# Fitting an antibody Fv to an endoribonuclease

An aspartate in a surface loop is the landmark of this site on the target, an endoribonuclease. Beside it lie a helix bearing valines and a second helix that runs into a loop containing methionine and arginine. All structures and binding outcomes here are computed predictions, with no measurement behind them.

Target sequence: MNSHSLPGGAPHLRFINPTGLYDPAPNAYSHVVATAMPSRLVYVSGQGGENDKGQLAPDFGEQVRQALDNVVVALGAADAALADVAKLTVLVVDHNEARLQVWSAALRARWGMRPAPACTLIPVPRLALDGMLVEIEATALCRA

Starting Fv: VH: EVQLLESGGGLVQPGGSLRLSCAASGFTFRYFVMNWVRQAPGKGLEWVSSIKPSGRSIYYADSVKGRFTISRDNSKNTLYLQMNSLRAEDTAVYYCAGDNPDFGKDVWGQGTTVTVSS VL: DIQMTQSPSSLSASVGDRVTITCRSSQREDFYINWYQQKPGKAPKLLIFVADMLQSGVPSRFRGSGSETDFTLTISGLQPEDSATYYCQQVDDSSRTFGGGTKVEIK

The two are predicted to dock like this:
Amino acid sequence: MNSHSLPGGAPHLRFINPTGLYDPAPNAYSHVVATAMPSRLVYVSGQGGENDKGQLAPDFGEQVRQALDNVVVALGAADAALADVAKLTVLVVDHNEARLQVWSAALRARWGMRPAPACTLIPVPRLALDGMLVEIEATALCRA
Amino acid sequence: EVQLLESGGGLVQPGGSLRLSCAASGFTFRYFVMNWVRQAPGKGLEWVSSIKPSGRSIYYADSVKGRFTISRDNSKNTLYLQMNSLRAEDTAVYYCAGDNPDFGKDVWGQGTTVTVSS
Amino acid sequence: DIQMTQSPSSLSASVGDRVTITCRSSQREDFYINWYQQKPGKAPKLLIFVADMLQSGVPSRFRGSGSETDFTLTISGLQPEDSATYYCQQVDDSSRTFGGGTKVEIK
């Protein structure tokens, strides 16, 4: 099977886009992220866009940026960073392709030139609390 | 205002000890990887030690392993460096620095001078 | 420890010039390279993080690039205030090694 490993990620992770699958780069994700053992596994519960006072901005883009900040804070509690993230699951209320572009731009801004993690985006009718527009779950794989 | 303020530097004889402190204000200290970086007179920057937000992931340059101990107290927003068995080559300005690459943030203190001389 | 070989050790250039500083790592380092500027008597200032991301407030004439073991800081349209010493830094879980530095002087 021919594959294309992306350079520029954390040394312990391999980011792979196999030939024969469409190019995921415009939508800011990788098809595959692999690691070798031993690794330290970190699960981050879904993070909403609430600030440290529990307030939600009405704007989707602002909630996305805040949710990514909250993922960084949560990762830090386990001494992990965005570079360690292998997989994201993104839940979006009232999803459409305009919101896809907002999400993809926010992720790309946060990761810069680094390869993006594997990702599944799921449209949902609503999230746990009124006013939530986005929730981001992360799985990180850190060096042991 | 974002600040890191080092203290505890001074003149010490070879084989002696010093404890450096770094007080943080104006940012959320517990989110940052904290570092000590030193610069000998007329020389370049040399990384000394790092401690991750939890305080449990700690790393040292080979030149200081076994002699220096980094620690942090997140409740007091303070970083520490215990320096034992000091040598003349440890003479430098010691900077306290914090970074979080995922926020694109970087904070440096003004440094505290350590002189190891007979 | 990881070795970071930075070149040149010094350079002299005129206002408006394009200057290039290179940094080579003894190990593969992708997107975990920082660049710092230090003026005499001052603490270092972060310019570029994760190889090519510009720190907030840093002029766009500064650009980072490179991959694997070879990294470059480019200053396009050198200004008088850019007279300083520049350092690359490798960032890894276990180390944060600096290069030897490049002193940039304005003619």

H: and L: mark the binder's heavy and light chains, and unprefixed residues belong to the target. Numbering is sequential along each chain rather than following an antibody scheme.

At the start, CDR-H2 meets that aspartate, Asp79. CDR-H3 lies against Asp69, Val72, Val73 and Leu82 and forms a salt bridge with Arg114, while the light chain reaches Gly8, Ala83, Met113 and Arg114. Each candidate is built on the best design so far and compared with it.

## Candidate 1

With H:Lys52→Trp/L:Asp93→Glu, predicted affinity falls sharply. H:Lys52 in CDR-H2 rests against Asp79, whereas L:Asp93 in CDR-L3 only grazes Arg143. The candidate yields no reliable binding geometry, so its contacts cannot be read. Trading a flexible cation for a bulky ring beside a carboxylate is the likelier problem, though the pairing leaves that unproven. Neither replacement is kept.

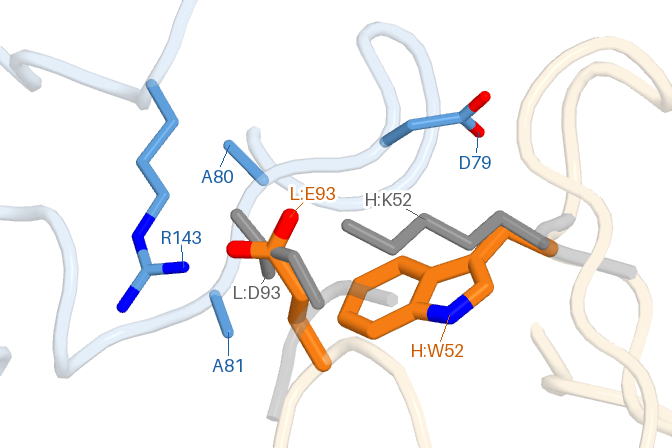
H:Lys52→Trp/L:Asp93→Glu with Asp79 and Arg143, showing old side chains in gray, new ones in orange and target residues in blue. Throughout, dashed lines are the polar contacts of just the one model drawn; only those that persist from model to model count as bonds in the text.

## Candidate 2

L:Asp30→Gly/L:Met53→Arg brings a predicted gain. In CDR-L2, methionine only skims the stretch from Ala109 to Gly112, but arginine hydrogen-bonds to the backbone of Ala109 and Arg110. Exposed carbonyls at a helix end suit such a donor, which may outweigh its proximity to the positive Arg114.

In CDR-L1, glycine gives up the aspartate's hydrogen bond to Gly8, and L:Phe31 leaves Gly8, Met113 and Arg114. The backbone of H:Asp102 gains a hydrogen bond to Arg110. Both replacements are carried forward, with the credit undivided.

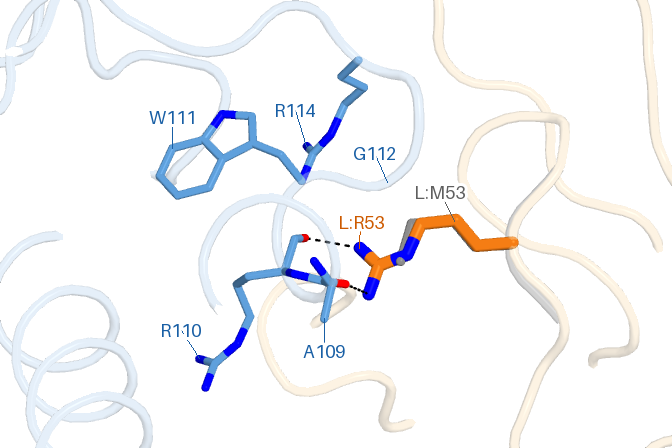
L:Met53→Arg with target residues Ala109 through Gly112 and Arg114.

## Candidate 3

H:Tyr31→Trp/L:Asp52→Ser leaves predicted affinity essentially unchanged. Tryptophan in CDR-H1 covers Val73 just as tyrosine does, so the larger ring finds no new partner. Serine in CDR-L2 loosens the contact with Met113, and the H:Asp102 bond to Arg110 disappears. The best design so far stands.

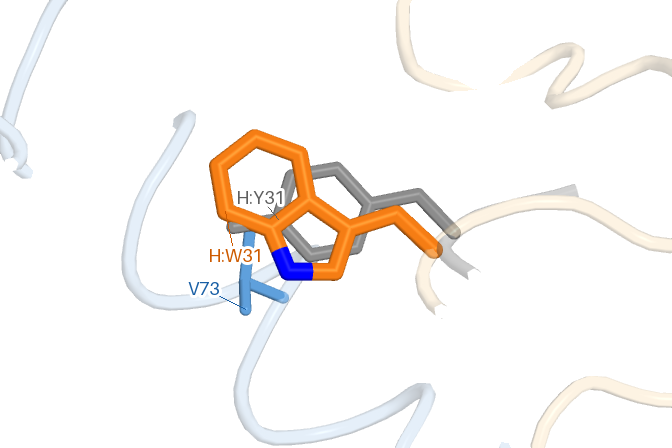
H:Tyr31→Trp beside Val73.

## Candidate 4

H:Pro53→Gln/H:Phe103→Leu is strongly favored by the calculation. Proline in CDR-H2 has by now only a glancing contact with Gly76 and Asp79. Glutamine settles against Gly76 and hydrogen-bonds to Asp79 through its backbone, plausibly because it has the amide NH that proline lacks.

In CDR-H3, leucine retains phenylalanine's contacts with Asp69 and Val72 but lets go of Val73. L:Arg53 also no longer sits close to Arg114. The new backbone bond is an attractive explanation, although it is not tested alone. Both replacements stay.

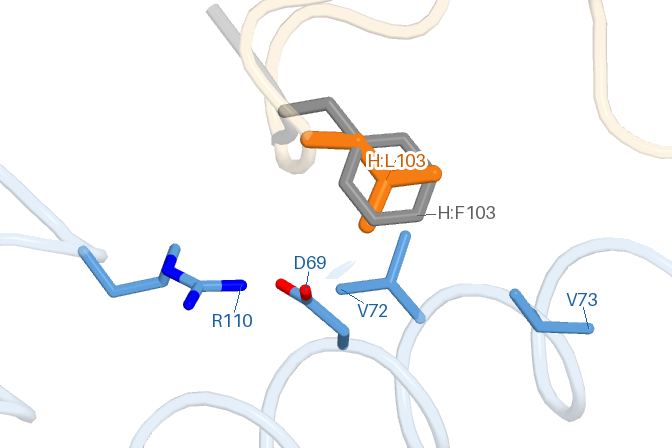
H:Phe103→Leu with Asp69, Val72, Val73 and Arg110.

## Candidate 5

Predicted affinity falls with H:Ser54→Tyr/L:Arg53→Glu. Tyrosine lies on Gly76 and Ala77 and preserves the backbone bond to Asp79, but serine's side-chain bond is gone. H:Ser57 also loses its side-chain hold on Asp79, while H:Arg56 moves in, approaching the like-charged Arg40.

On the light chain, glutamate cannot donate the hydrogen bonds that arginine makes to the Ala109 and Arg110 backbone. Either loss could account for the result, and the pair is dropped.

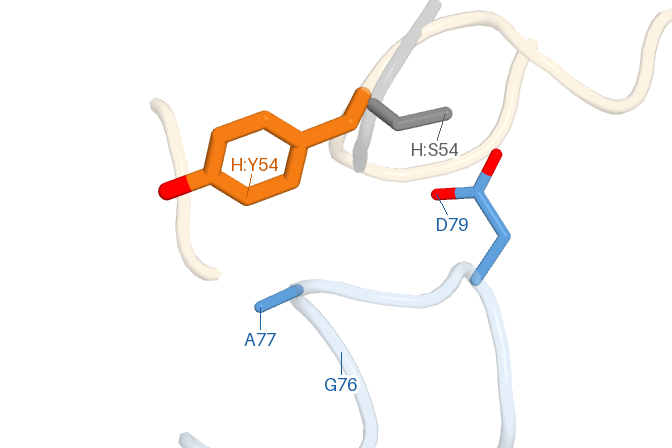
H:Ser54→Tyr with Gly76, Ala77 and Asp79.

## Candidate 6

For H:Lys52→Asp/H:Leu103→Phe, the result is a large predicted loss. The model cannot place this Fv with confidence. Phenylalanine occupies position 103 in earlier designs that do dock, so suspicion falls on the aspartate, which would put a negative charge where lysine meets Asp79. The candidate is discarded.

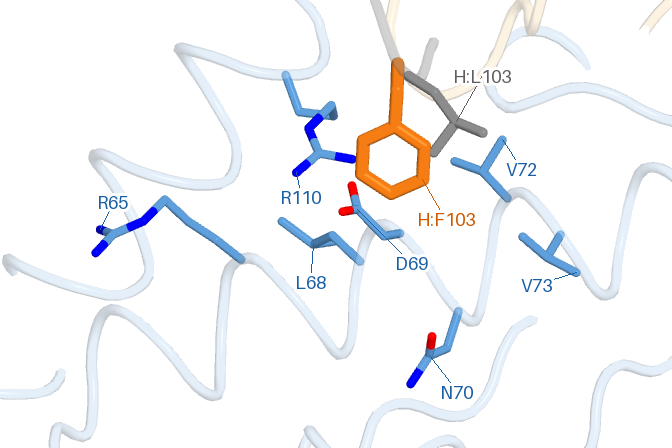
H:Leu103→Phe laid onto the earlier design's pose, with Asp69, Val72, Val73 and Arg110.

## Candidate 7

H:Leu103→Ile/L:Gly30→Lys is expected to reduce affinity. Isoleucine loses Asp69 and only brushes Val72, perhaps because branching near the backbone shortens its reach. In the best design so far, L:Gly30 shares a backbone hydrogen bond with Gly9, and lysine exchanges this for contact with Pro11. The H:Asp102 bond to Arg110 goes too. Neither replacement is adopted.

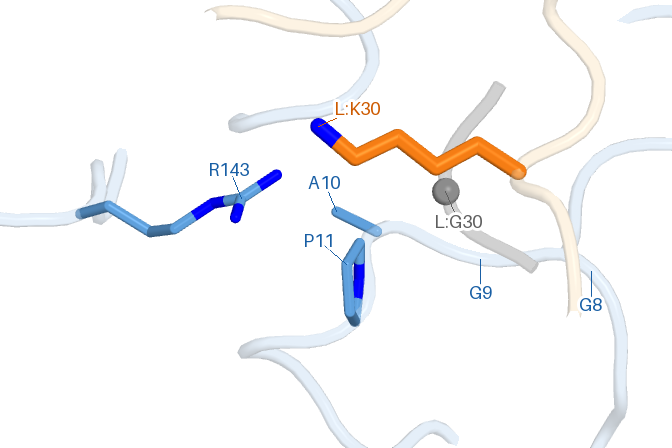
L:Gly30→Lys with the target's Gly8 to Pro11 segment and Arg143.

## Candidate 8

The calculation is about neutral on H:Leu103→Phe/H:Gly104→Ile. Phenylalanine regains Val73 alongside Asp69 and Val72, and L:Arg53 is again near Arg114. Neither glycine nor isoleucine at position 104 makes a lasting target contact.

Leucine and phenylalanine thus both seem acceptable, which hints that H:Gln53 supplies much of candidate 4's predicted gain. The best design so far is retained.

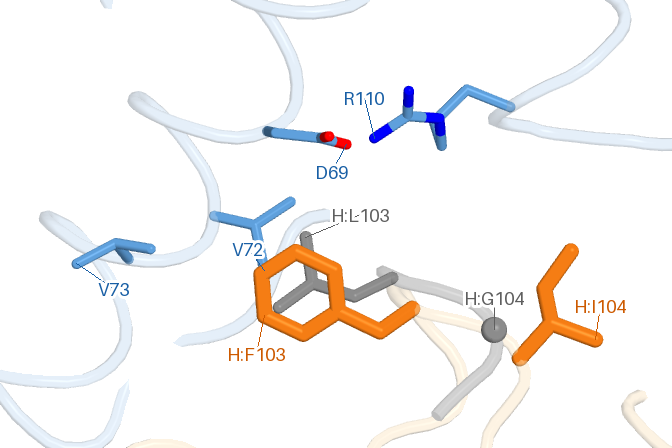
H:Leu103→Phe/H:Gly104→Ile with Asp69, Val72, Val73 and Arg110.

## Candidate 9

H:Ser54→Pro/H:Ser57→Asp is heavily disfavored by the calculation. Both CDR-H2 serines bond to Asp79 through backbone and side chain, and without them no trustworthy pose emerges. Proline has neither an NH nor a hydroxyl to donate, and aspartate would face a like charge, so both are plausible causes. The serines stay.

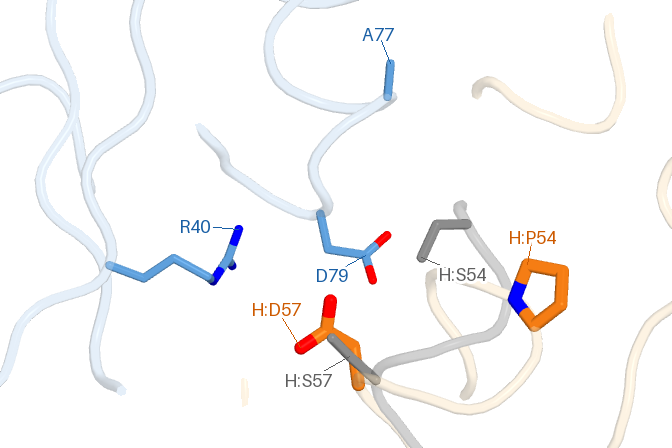
H:Ser54→Pro/H:Ser57→Asp laid onto the earlier design's pose, with Arg40, Ala77 and Asp79.

## Candidate 10

A predicted loss follows H:Ser54→Asn/L:Asp93→Asn. At H:54, asparagine keeps the backbone bond to Asp79, but its side chain bonds to the Ala77 backbone instead of the aspartate. H:Arg56 adds a backbone bond to Asp79.

At L:93, asparagine removes a like-charge approach to Asp84 and touches Arg143. That looks harmless, so the missing serine hydroxyl is the more probable cause. Both replacements are set aside.

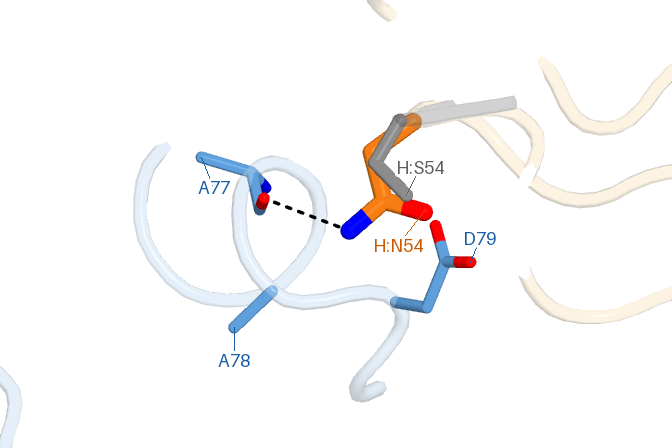
H:Ser54→Asn with Ala77, Ala78 and Asp79.

## Candidate 11

With H:Asp102→Tyr/L:Asp52→Thr, predicted affinity falls. H:Asp102 ties CDR-H3 to several parts of the site, with a salt bridge to Arg114 and hydrogen bonds to Arg110 and the Leu82 backbone. Tyrosine spreads over Val72, Ala81, Leu82 and Arg114, but its only hydrogen bond is to Arg114. Threonine at L:52 loses Met113.

Broader packing appears a poor exchange for a well-placed charge, though the threonine may contribute. Both aspartates remain.

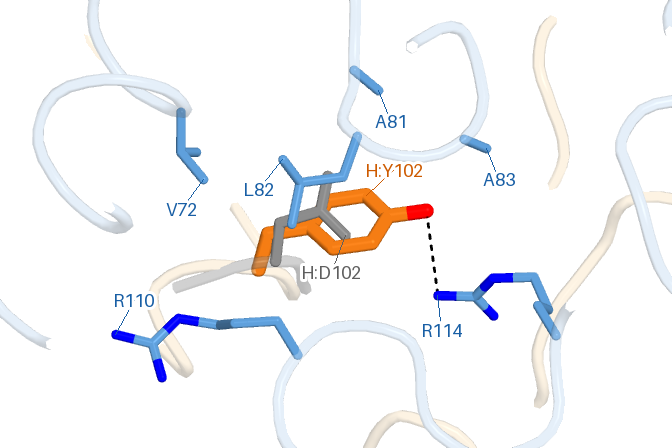
H:Asp102→Tyr with Val72, Ala81, Leu82, Arg110 and Arg114.

## Candidate 12

L:Gly30→Asn/L:Asp93→Leu makes little difference to predicted affinity. Asparagine swaps the Gly9 backbone bond for one to the Gly8 backbone and lies against both glycines. Leucine removes the charge near Asp84 and meets His12 and Arg143. This edge of the interface seems to allow alternative arrangements, but the pair is not carried forward.

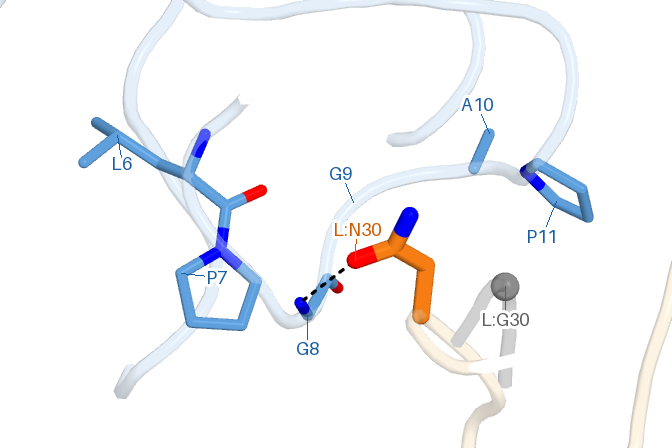
L:Gly30→Asn with the target's Leu6 to Pro11 segment.

## Candidate 13

H:Gly55→Lys/H:Leu103→Glu is expected to reduce affinity greatly. Lysine in CDR-H2 remains as marginal to Asp79 as glycine is, forming no salt bridge despite its charge. Glutamate gives up leucine's packing and brings a carboxylate near Asp69, and the H:Asp102 bond to Arg110 is lost. Repulsion in place of hydrophobic contact is a reasonable explanation, though losing glycine could also strain CDR-H2. Neither replacement is kept.

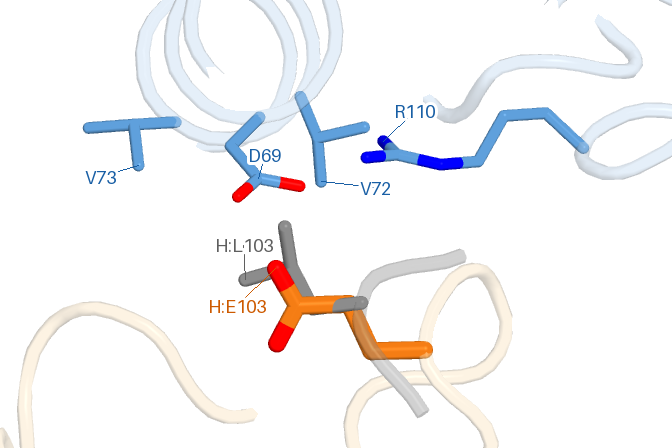
H:Leu103→Glu with Asp69, Val72, Val73 and Arg110.

## Candidate 14

Predicted affinity falls steeply with H:Ser54→Asp/L:Gly30→Ser. The complex is too uncertain to assign contacts. Serine at L:30 might disturb the Gly9 bond, but asparagine there is tolerated in candidate 12. The stronger suspect is aspartate at H:54, which turns a hydrogen-bond donor to Asp79 into a repelling charge. The best design so far is unchanged.

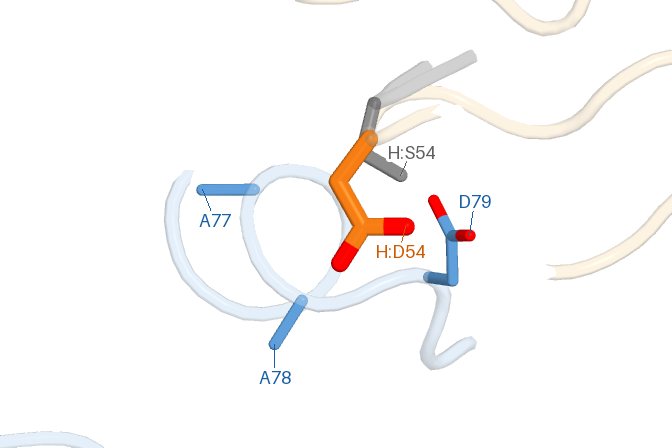
H:Ser54→Asp with Ala77, Ala78 and Asp79.

## Candidate 15

H:Gln53→Arg/L:Gly30→Asp gives a large predicted loss. Arginine preserves glutamine's Gly76 contact and backbone bond to Asp79, and even adds a bond to the Val73 backbone. Aspartate touches Gly9 without glycine's backbone bond, and L:Phe31 returns to Gly8, Met113 and Arg114, as in the starting design.

Meanwhile, H:Ser57 and H:Asp102 lose their backbone bonds to Asp79 and Arg110, respectively. The Fv may be shifting toward its original seating, but the contacts do not fully explain so large a drop. The pair is rejected.

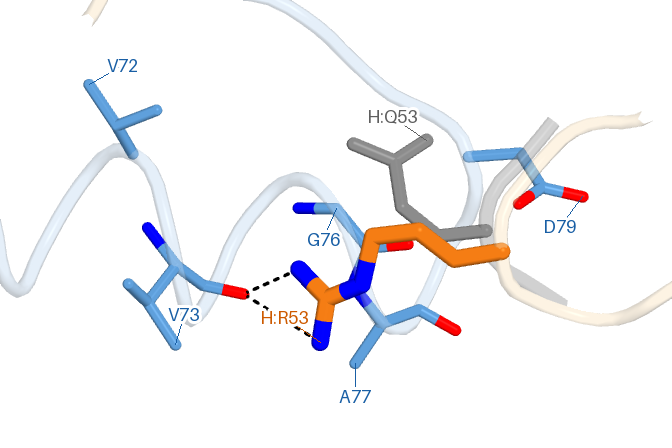
H:Gln53→Arg with Val72, Val73, Gly76, Ala77 and Asp79.

## Candidate 16

With H:Pro101→Phe/L:Ala51→Thr, predicted affinity rises. Threonine in CDR-L2 sits against Met113, which the smaller alanine hardly reaches, and L:Asp93 gains a salt bridge to Arg143. Neither proline nor phenylalanine at H:101 makes a persistent target contact, so any effect there is presumably indirect, perhaps through the shape of CDR-H3. Their shares cannot be separated, and both join the best design so far.

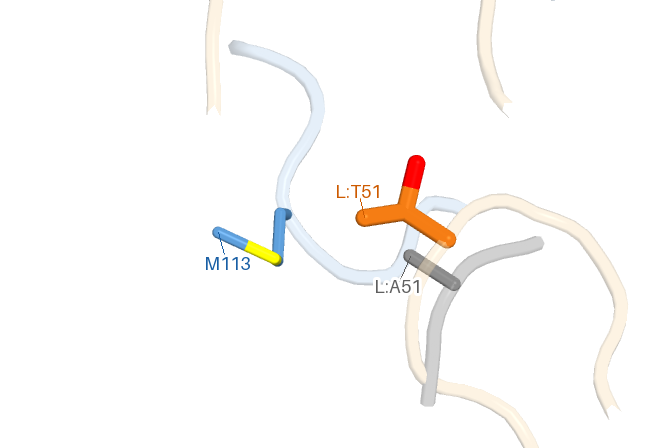
L:Ala51→Thr beside Met113.

## Candidate 17

H:Ser57→Asn/H:Leu103→Tyr is disfavored by the calculation. Asparagine still touches Asp79 and bonds to it through its side chain, but serine's backbone bond is lost. Tyrosine covers Asp69, Val72 and Val73, as phenylalanine does. The weakened hold on Asp79 may be responsible, or the added hydroxyl may fit poorly on this patch. Neither replacement is retained.

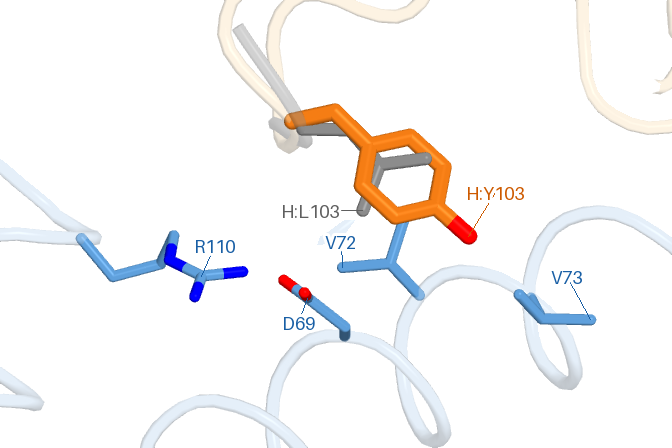
H:Leu103→Tyr with Asp69, Val72, Val73 and Arg110.

## The final design

Candidate 16 is the best overall, with a confidently modelled interface and a large predicted gain over the start. It carries H:Pro53→Gln/H:Pro101→Phe/H:Phe103→Leu and L:Asp30→Gly/L:Ala51→Thr/L:Met53→Arg. In this complex, L:Phe31 lies on Ala10, Pro11, His12 and Ala83, and L:Glu29 joins L:Asp93 in pairing with Arg143.

Final Fv: VH: EVQLLESGGGLVQPGGSLRLSCAASGFTFRYFVMNWVRQAPGKGLEWVSSIKQSGRSIYYADSVKGRFTISRDNSKNTLYLQMNSLRAEDTAVYYCAGDNFDLGKDVWGQGTTVTVSS VL: DIQMTQSPSSLSASVGDRVTITCRSSQREGFYINWYQQKPGKAPKLLIFVTDRLQSGVPSRFRGSGSETDFTLTISGLQPEDSATYYCQQVDDSSRTFGGGTKVEIK

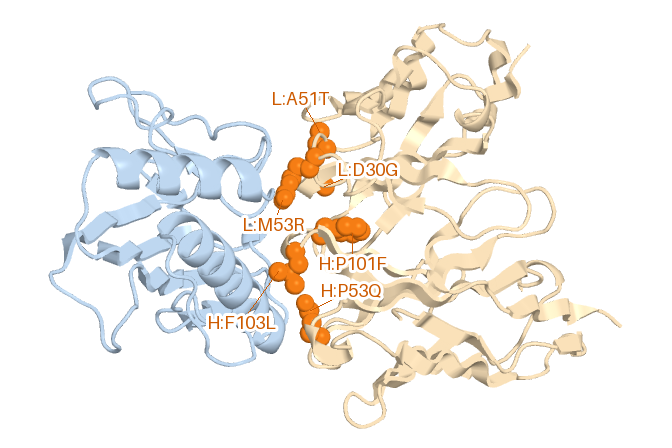
The whole final complex, with the target in pale blue, the binder in pale orange and side chains that differ from the start as orange spheres.

## What the predictions favor

Because replacements come in pairs, these preferences are inferred from patterns across candidates.

Around Asp79, the predictions favor a loop of hydrogen-bond donors: serines at H:54 and H:57, glutamine with its backbone NH at H:53, and lysine alongside at H:52. Every candidate that replaces H:Lys52 or either serine shows a predicted loss. Avoid acidic residues here, and avoid proline where the backbone bonds to the aspartate.

In CDR-H3, they favor aspartate at H:102, placed between the Leu82 backbone and Arg114. At H:103, leucine or phenylalanine suits the surface formed by Val72 and Asp69. Candidates with isoleucine or tyrosine there fare worse, and the one with glutamate much worse. Nearby, either tyrosine or tryptophan at H:31 can cover Val73.

On the light chain, they favor arginine at L:53 to bond to the Ala109 and Arg110 backbone, and threonine at L:51 against Met113. Glycine or asparagine at L:30 can hydrogen-bond to the target's glycine-rich loop, and the final design presents acidic side chains to Arg143.

Throughout, the calculation tends to prefer well-placed hydrogen bonds and compatible charges, so avoid giving them up for a larger side chain that merely covers more surface.